# Reading the interface between a minibinder and a bacterial DUF559 protein

Our target was a bacterial protein containing a DUF559 domain. The site on it brought together a helix near the start of the chain, a stretch of beta strand and a second helix farther along. Facing that surface was a minibinder of 63 residues, built from four strands and a helix.

Target sequence: MSLSQSKKLRFIAKELCRELRKNSTHSERILWEIVRNRKLNGFKINRQFPIFYDLNGVENFFIADFYCHQKKLVIEIDGGYHQRQIDYDKIRTEIINSLGIKVIRFKNEEIENNLKDVLNKIKNELQYT

Starting binder sequence: MVKRFLVDDFKVRLELGEYYVEFNIESDGQIITFLGPRKDNEAAKQRFEHFTRVLERAEETFR

All structures and binding effects here were predicted by computation, and none should be taken as an experimental result.

In the starting model, the binder's helix lay along the target's first helix, sharing the target's Leu9, Ile12, Leu16 and Leu20 with side chains from the binder's sheet. The binder's fourth strand ran past the target's Asn60 and Phe61 toward Tyr88. Each variant made one change to the binder and was compared with the best design so far.

## The face against the target's first helix

Let us begin with Phe51Leu, which was predicted to bind more weakly than the starting design. Phe51 projected from the binder's helix onto the target's Leu16 and Leu20. With leucine there, the binder could not be placed reliably on the target. Leucine is still hydrophobic, so the likely difficulty was size and shape: it may not have covered this patch as the broad ring did. Phe51 stayed.

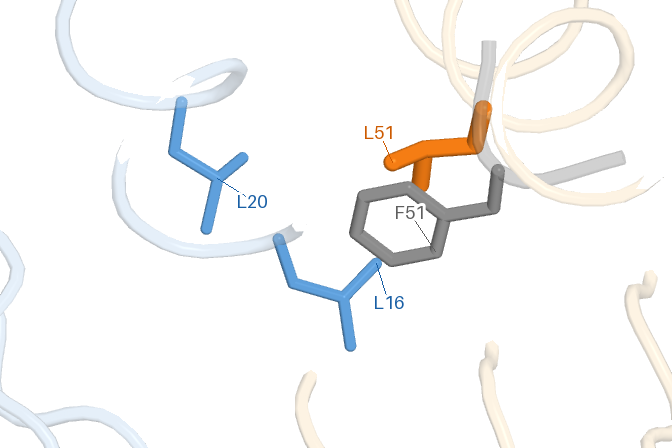
Phe51Leu beside the target's Leu16 and Leu20, with the old side chain in gray, the new one in orange and target residues in blue. The close-ups each come from a single predicted structure, whose polar contacts are dashed; a bond that most other predictions lack is treated as absent in the text.

Phe23His, in the third strand, was also expected to hurt. The phenylalanine had sat among the target's Ile12, Leu16 and Phe61, and the histidine variant gave no trustworthy arrangement of the two proteins. Histidine keeps a flat ring but adds nitrogens that need hydrogen-bonding partners, which these nonpolar neighbors probably could not supply. The change was dropped.

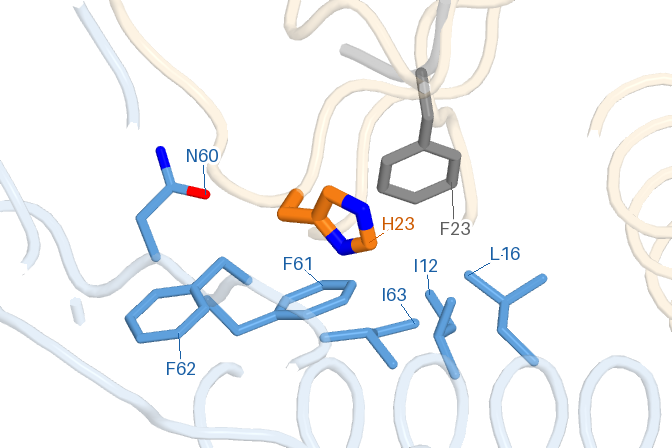
Phe23His laid onto the earlier design's pose, near the target's Ile12, Leu16, Phe61 and Ile63.

Back on the binder's helix, Leu55Asp was expected to make a far weaker binder. Leu55 had only grazed the target's Ile12, yet with aspartate the position of the whole binder became uncertain. So light a contact hardly explains the loss. A charge may have been costly to bury here, or aspartate, which is poorly suited to helices, may have disturbed the binder itself.

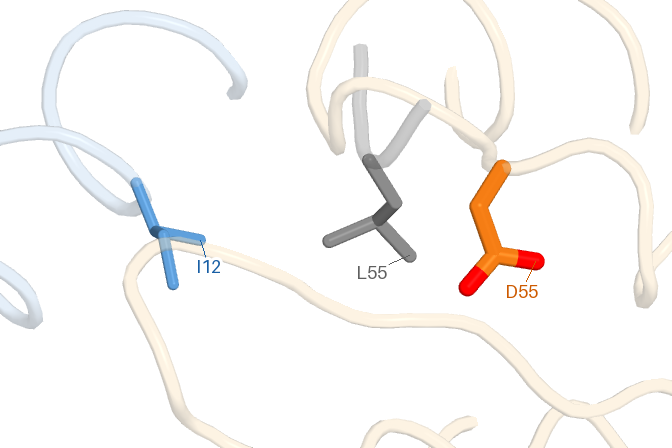
Leu55Asp superimposed on the earlier design's pose, with the target's Ile12.

The prediction for Phe34Glu, in the fourth strand, was likewise much weaker binding. The ring had rested against the target's Tyr88, Ile91 and Ile95, and no dependable complex emerged once it was replaced. A carboxylate prefers to remain in water and was presumably a poor match for that oily surface. The starting design remained the best design so far.

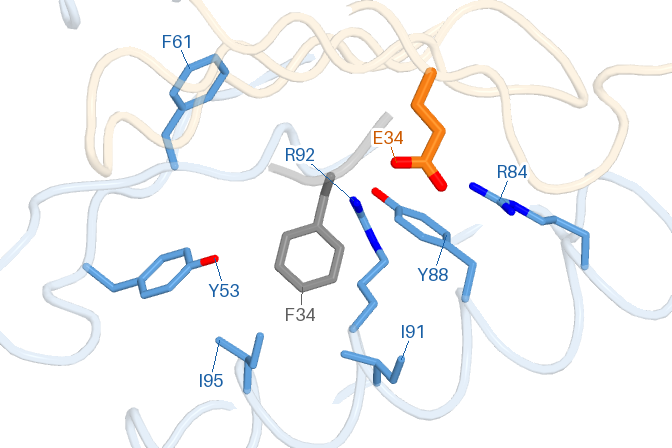
Phe34Glu placed on the earlier design's pose, with target residues including Phe61, Tyr88, Ile91 and Ile95.

## The binder's sheet and the adjoining loop

Arg38Pro left predicted binding about where it was. In the loop after the fourth strand, arginine and proline alike only brushed the target's Gly79 and Gln85. The binder did shift, and its Ile31, Ile32 and Thr33 lost contacts with the target's Val58, Asn60 and Phe61, respectively. The contacts do not tell us why this cost so little. The change was not kept.

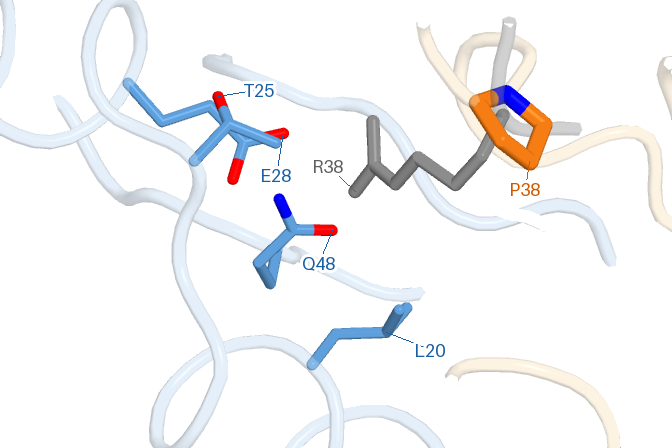
Arg38Pro, shown with the target's Leu20, Thr25, Glu28 and Gln48.

With Phe23Leu, the design was predicted to bind far more tightly. Where phenylalanine had touched the target's Ile12, Leu16 and Phe61, leucine kept only Leu16. But consider its neighbors: the binder's Ile25 now reached the target's Phe61, its Ile32 reached the target's Leu9, and its Gln30 took over from Ile31 against the target's Val58.

A smaller side chain may have let the sheet settle more snugly. Together with the histidine result, this suggested that the position suited something both compact and nonpolar. Phe23Leu became the best design so far.

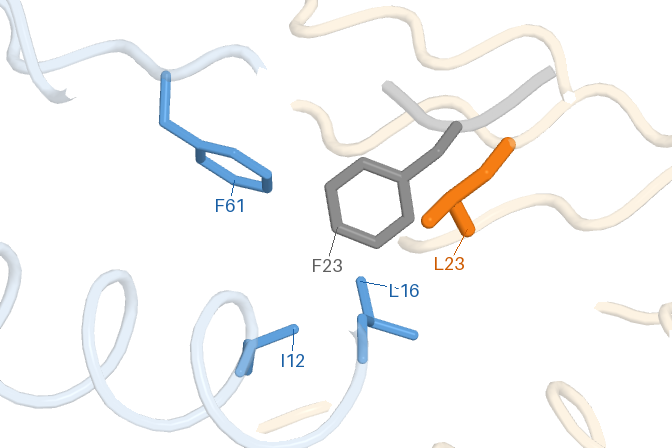
Phe23Leu among the target's Ile12, Leu16 and Phe61.

On that background, Ile32Tyr was expected to weaken binding. The isoleucine, in the fourth strand, had fitted against the target's Leu9, Asn60 and Phe61. Tyrosine kept Leu9 but otherwise met the target's Met1, Val58 and Glu59. New contacts appeared along the target's second helix, while the binder's Val7 and Asp8 lost packing against the first, and its Glu22 lost a salt bridge to the target's Arg84. The larger ring seems to have nudged the sheet out of a better fit, and Ile32 was retained.

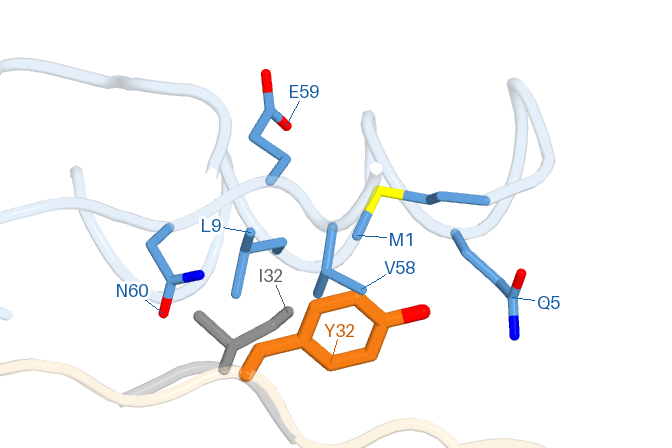
Ile32Tyr, with the old binder laid onto the new pose, near the target's Met1, Leu9, Val58, Glu59 and Asn60.

Next door, Thr33Val was expected to hurt badly. In the best design so far, threonine made only slight contact with the target's Tyr88, and the valine variant had no convincing placement. These side chains are nearly the same shape, differing by a hydroxyl versus a methyl group. That points to a role for the hydroxyl, though the contacts in this design did not reveal one. Threonine stayed.

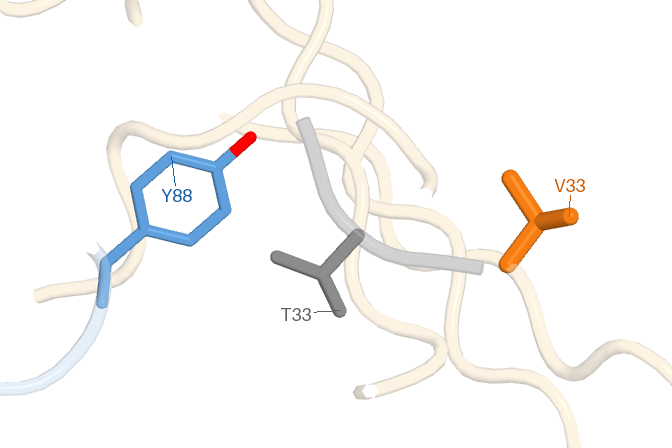
Thr33Val overlaid on the earlier design's pose, beside the target's Tyr88.

Phe34Leu was expected to be a stronger binder. In the design carrying Leu23, the Phe34 ring only skimmed the target's Ile63 and Tyr88, whereas leucine settled against the target's Phe61. Recall that glutamate had fared very poorly here. A reasonable reading is that the position needed a hydrophobic group, and that leucine fitted the available space better than the ring. The best design so far now carried Phe23Leu+Phe34Leu.

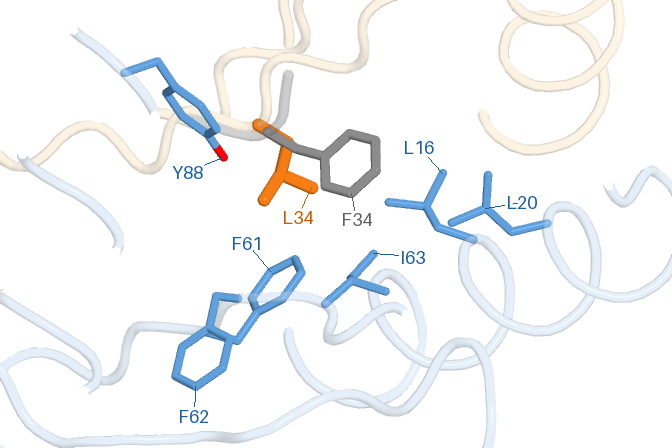
Phe34Leu with the surrounding target residues, including Leu16, Phe61, Ile63 and Tyr88.

## Around the rim of the interface

Near the end of the binder's helix, Phe62Val was predicted to bind far more weakly. Phenylalanine had lain against the target's Lys8 and Phe11, while valine held no lasting contact. The binder's Ser27 gained a hydrogen bond to the target's Gln5, but its Gln30 left the target's Leu55 and its Thr33 lost a backbone hydrogen bond to the target's Tyr88. Valine was probably too short to reach the aromatic ring and lysine carbon chain opposite, and it was not kept.

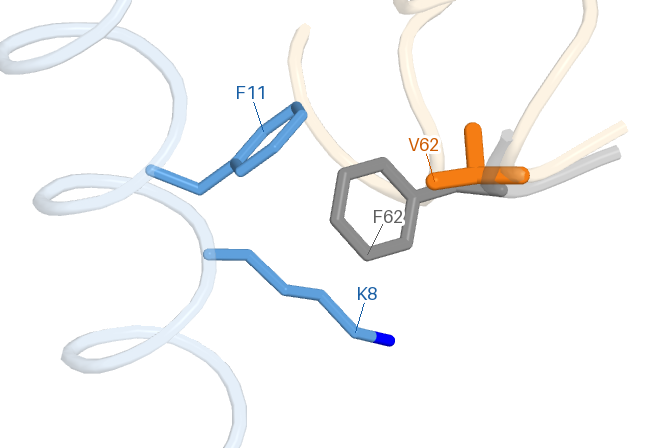
Phe62Val opposite the target's Lys8 and Phe11.

A large loss of predicted binding also followed Ser27Asp, in the third strand. Serine had lightly touched the target's Met1, Gln5 and Val58, and aspartate found no steady partner. Elsewhere, the binder's Tyr19 and Arg38 picked up contacts, while its Gln30 parted from the target's Leu55. These shifts do not readily explain the size of the effect, although a charge might have been unwelcome where a small neutral group had fitted. Serine remained.

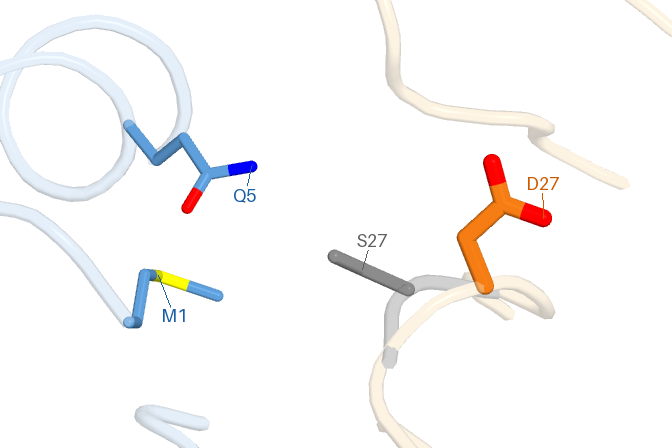
Ser27Asp near the target's Met1 and Gln5.

Arg47Leu, on the binder's helix, was expected neither to help nor to hurt. Both side chains leaned on the target's Leu20, which suggests that the carbon portion of arginine was doing a job leucine could also do. Added contacts from the binder's Asp28 and Arg38, to the target's Val58 and Thr25 respectively, brought no clear advantage, so Arg47 stayed.

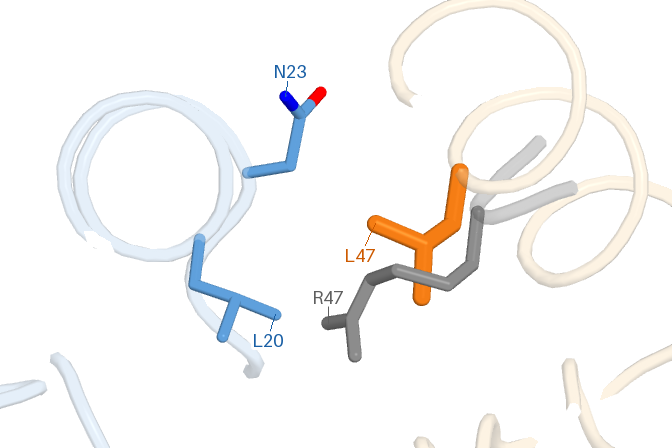
Arg47Leu alongside the target's Leu20 and Asn23.

Glu22Gln, in the third strand, gave what was expected to be a much weaker binder. Glutamate had formed a salt bridge with the target's Arg84. Glutamine, similar in size but uncharged, made no persistent contact. Polar interactions formed elsewhere, but the binder's Leu23, Gln30 and Ile32 lost their hold on the target's Leu16, Leu55 and Phe61, respectively. The charge pair may therefore have helped to position the whole sheet. Glu22 was retained.

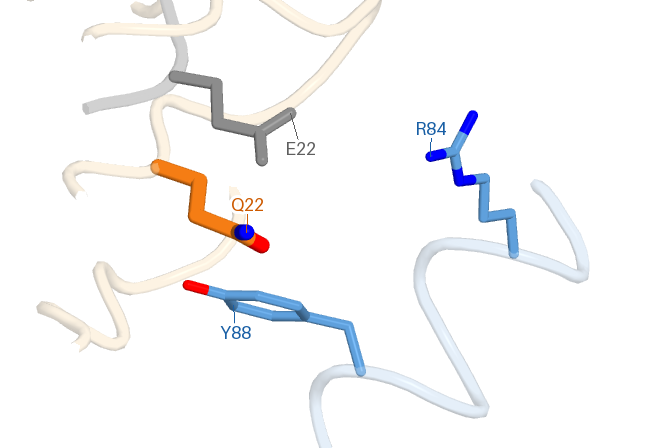
Glu22Gln facing the target's Arg84 and Tyr88.

## The end of the fourth strand and the binder's helix

Gly36Phe was expected to help. Glycine, with no side chain, had made only glancing contact with the target's Gln85. Phenylalanine reached the target's Leu20 and Ile63, plausibly filling a hydrophobic space between helix and strand.

The binder also gained salt bridges from Asp9 to the target's Lys8 and from Arg57 to the target's Glu15, along with a hydrogen bond from Arg47 to the backbone of the target's Asn23. It gave up contacts made by its Tyr20, Gln30 and Thr33. The change was carried forward, making Phe23Leu+Phe34Leu+Gly36Phe the best design so far.

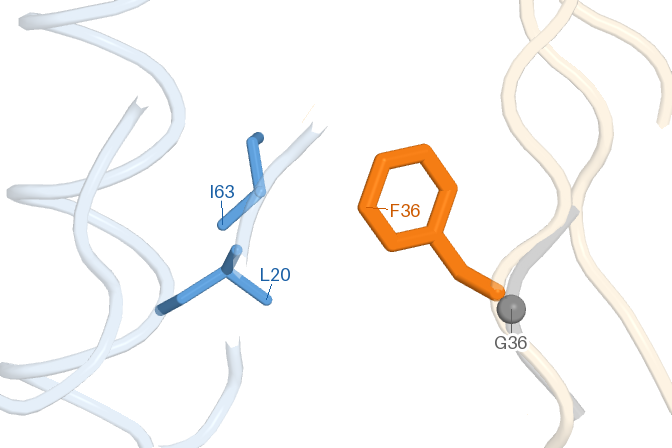
Gly36Phe with the target's Leu20 and Ile63.

Predicted binding was essentially unchanged by Leu55Ile. Isoleucine grazed the target's Ile12 just as leucine had, although the binder's Val7 lost its contact with that residue. Set beside the aspartate variant, this suggested that nonpolar character mattered more at position 55 than exact branching. Leucine stayed in place.

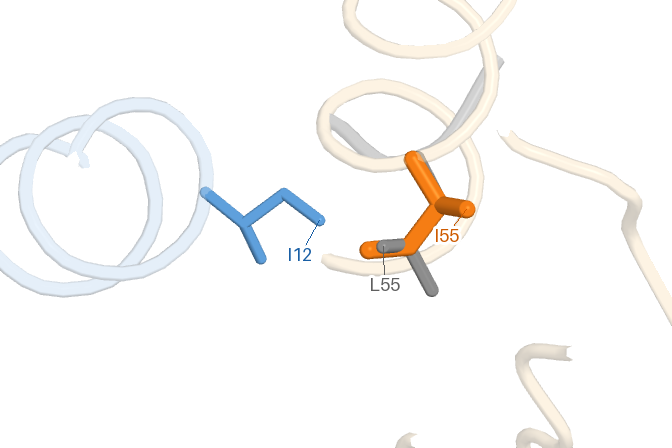
Leu55Ile next to the target's Ile12.

Phe36Asp was predicted to bind more weakly than the best design so far. The ring had engaged the target's Leu20 and Ile63, whereas aspartate scarcely reached Leu20. New contacts from the binder's Thr33, Leu34 and His50 apparently did not compensate. Like the comparison with glycine, this was consistent with a space that favored a large hydrophobic group, and Phe36 was kept.

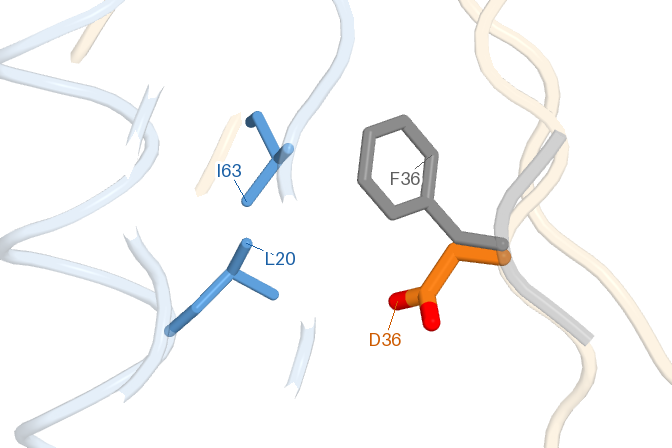
Phe36Asp beside the target's Leu20 and Ile63.

One residue along, Pro37Thr made little difference to predicted binding. Proline had rested on the target's Gly79 and Gln85, and threonine both touched Gln85 and hydrogen-bonded to it. The binder's Tyr20 and Thr33 regained contacts, while its Ile25, Phe36 and Arg47 lost some of theirs. Gains and losses may simply have balanced, a reminder that a new hydrogen bond need not improve a design. Proline remained.

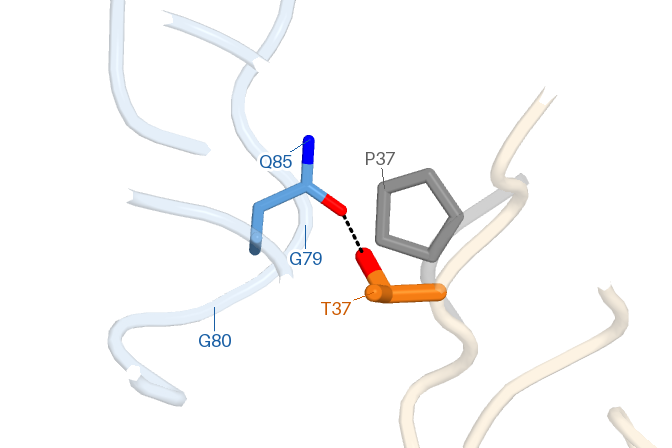
Pro37Thr near the target's Gly79, Gly80 and Gln85.

The Arg57Asn variant was expected to bind about as well as the best design so far. Arginine, on the binder's helix, had paired with the target's Glu15, and asparagine had no stable partner. The salt bridge between the binder's Asp9 and the target's Lys8 also disappeared, as did the contact of the binder's Ala58 with the target's Phe11. These charge pairs may have contributed little because water competes for such groups. The change was not adopted.

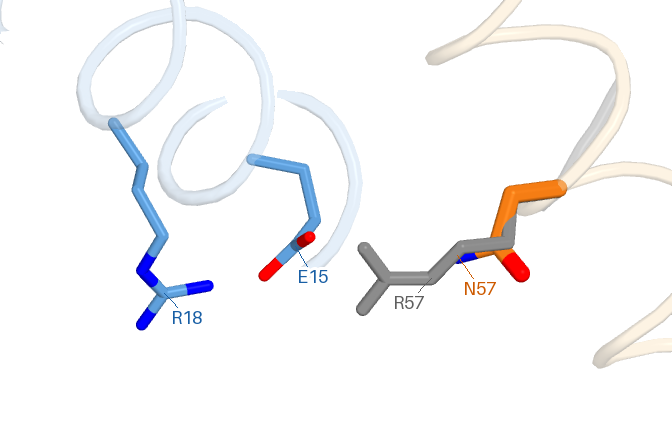
Arg57Asn opposite the target's Glu15 and Arg18.

## The interface as a whole

The best design overall was Phe23Leu+Phe34Leu+Gly36Phe. It was predicted to bind far more tightly than the starting design, and its interface was modelled with confidence.

Final binder sequence: MVKRFLVDDFKVRLELGEYYVELNIESDGQIITLLFPRKDNEAAKQRFEHFTRVLERAEETFR

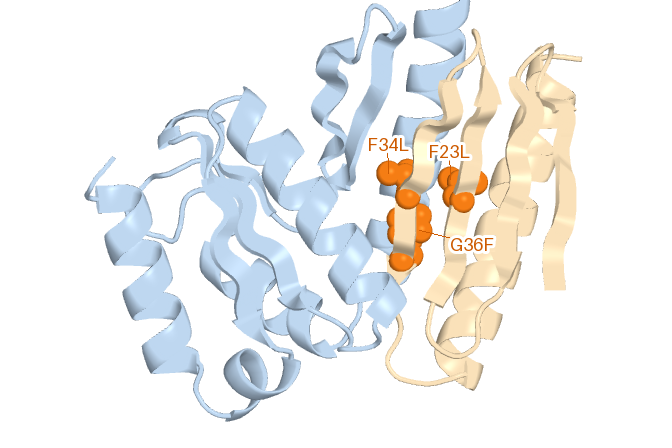
The whole final complex, with the target in pale blue, the binder in pale orange and the side chains changed by Phe23Leu+Phe34Leu+Gly36Phe as orange spheres.

So what did this target want from a binder? The predictions favored hydrophobic side chains sized to each part of the surface formed by the target's Leu9, Leu16, Leu20, Phe61 and Ile63. On the binder, that meant leucine at positions 23 and 34 and isoleucine at 32, all preferred to the aromatic residues tried there. Phenylalanine was favored at 36, against the target's Leu20 and Ile63, at 51, over its Leu16 and Leu20, and at 62, beside its Lys8 and Phe11.

Among the binder's polar residues, the predictions favored a negative charge at 22, facing the target's Arg84, and keeping Ser27 and Thr33, for less evident reasons. Positions 37, 38, 47 and 57 tolerated the replacements tried, and 55 accepted either leucine or isoleucine. The things to avoid, by these predictions, were acidic residues at 27, 34, 36 and 55, a polar ring at 23, extra bulk at 32, and smaller side chains at 51 and 62.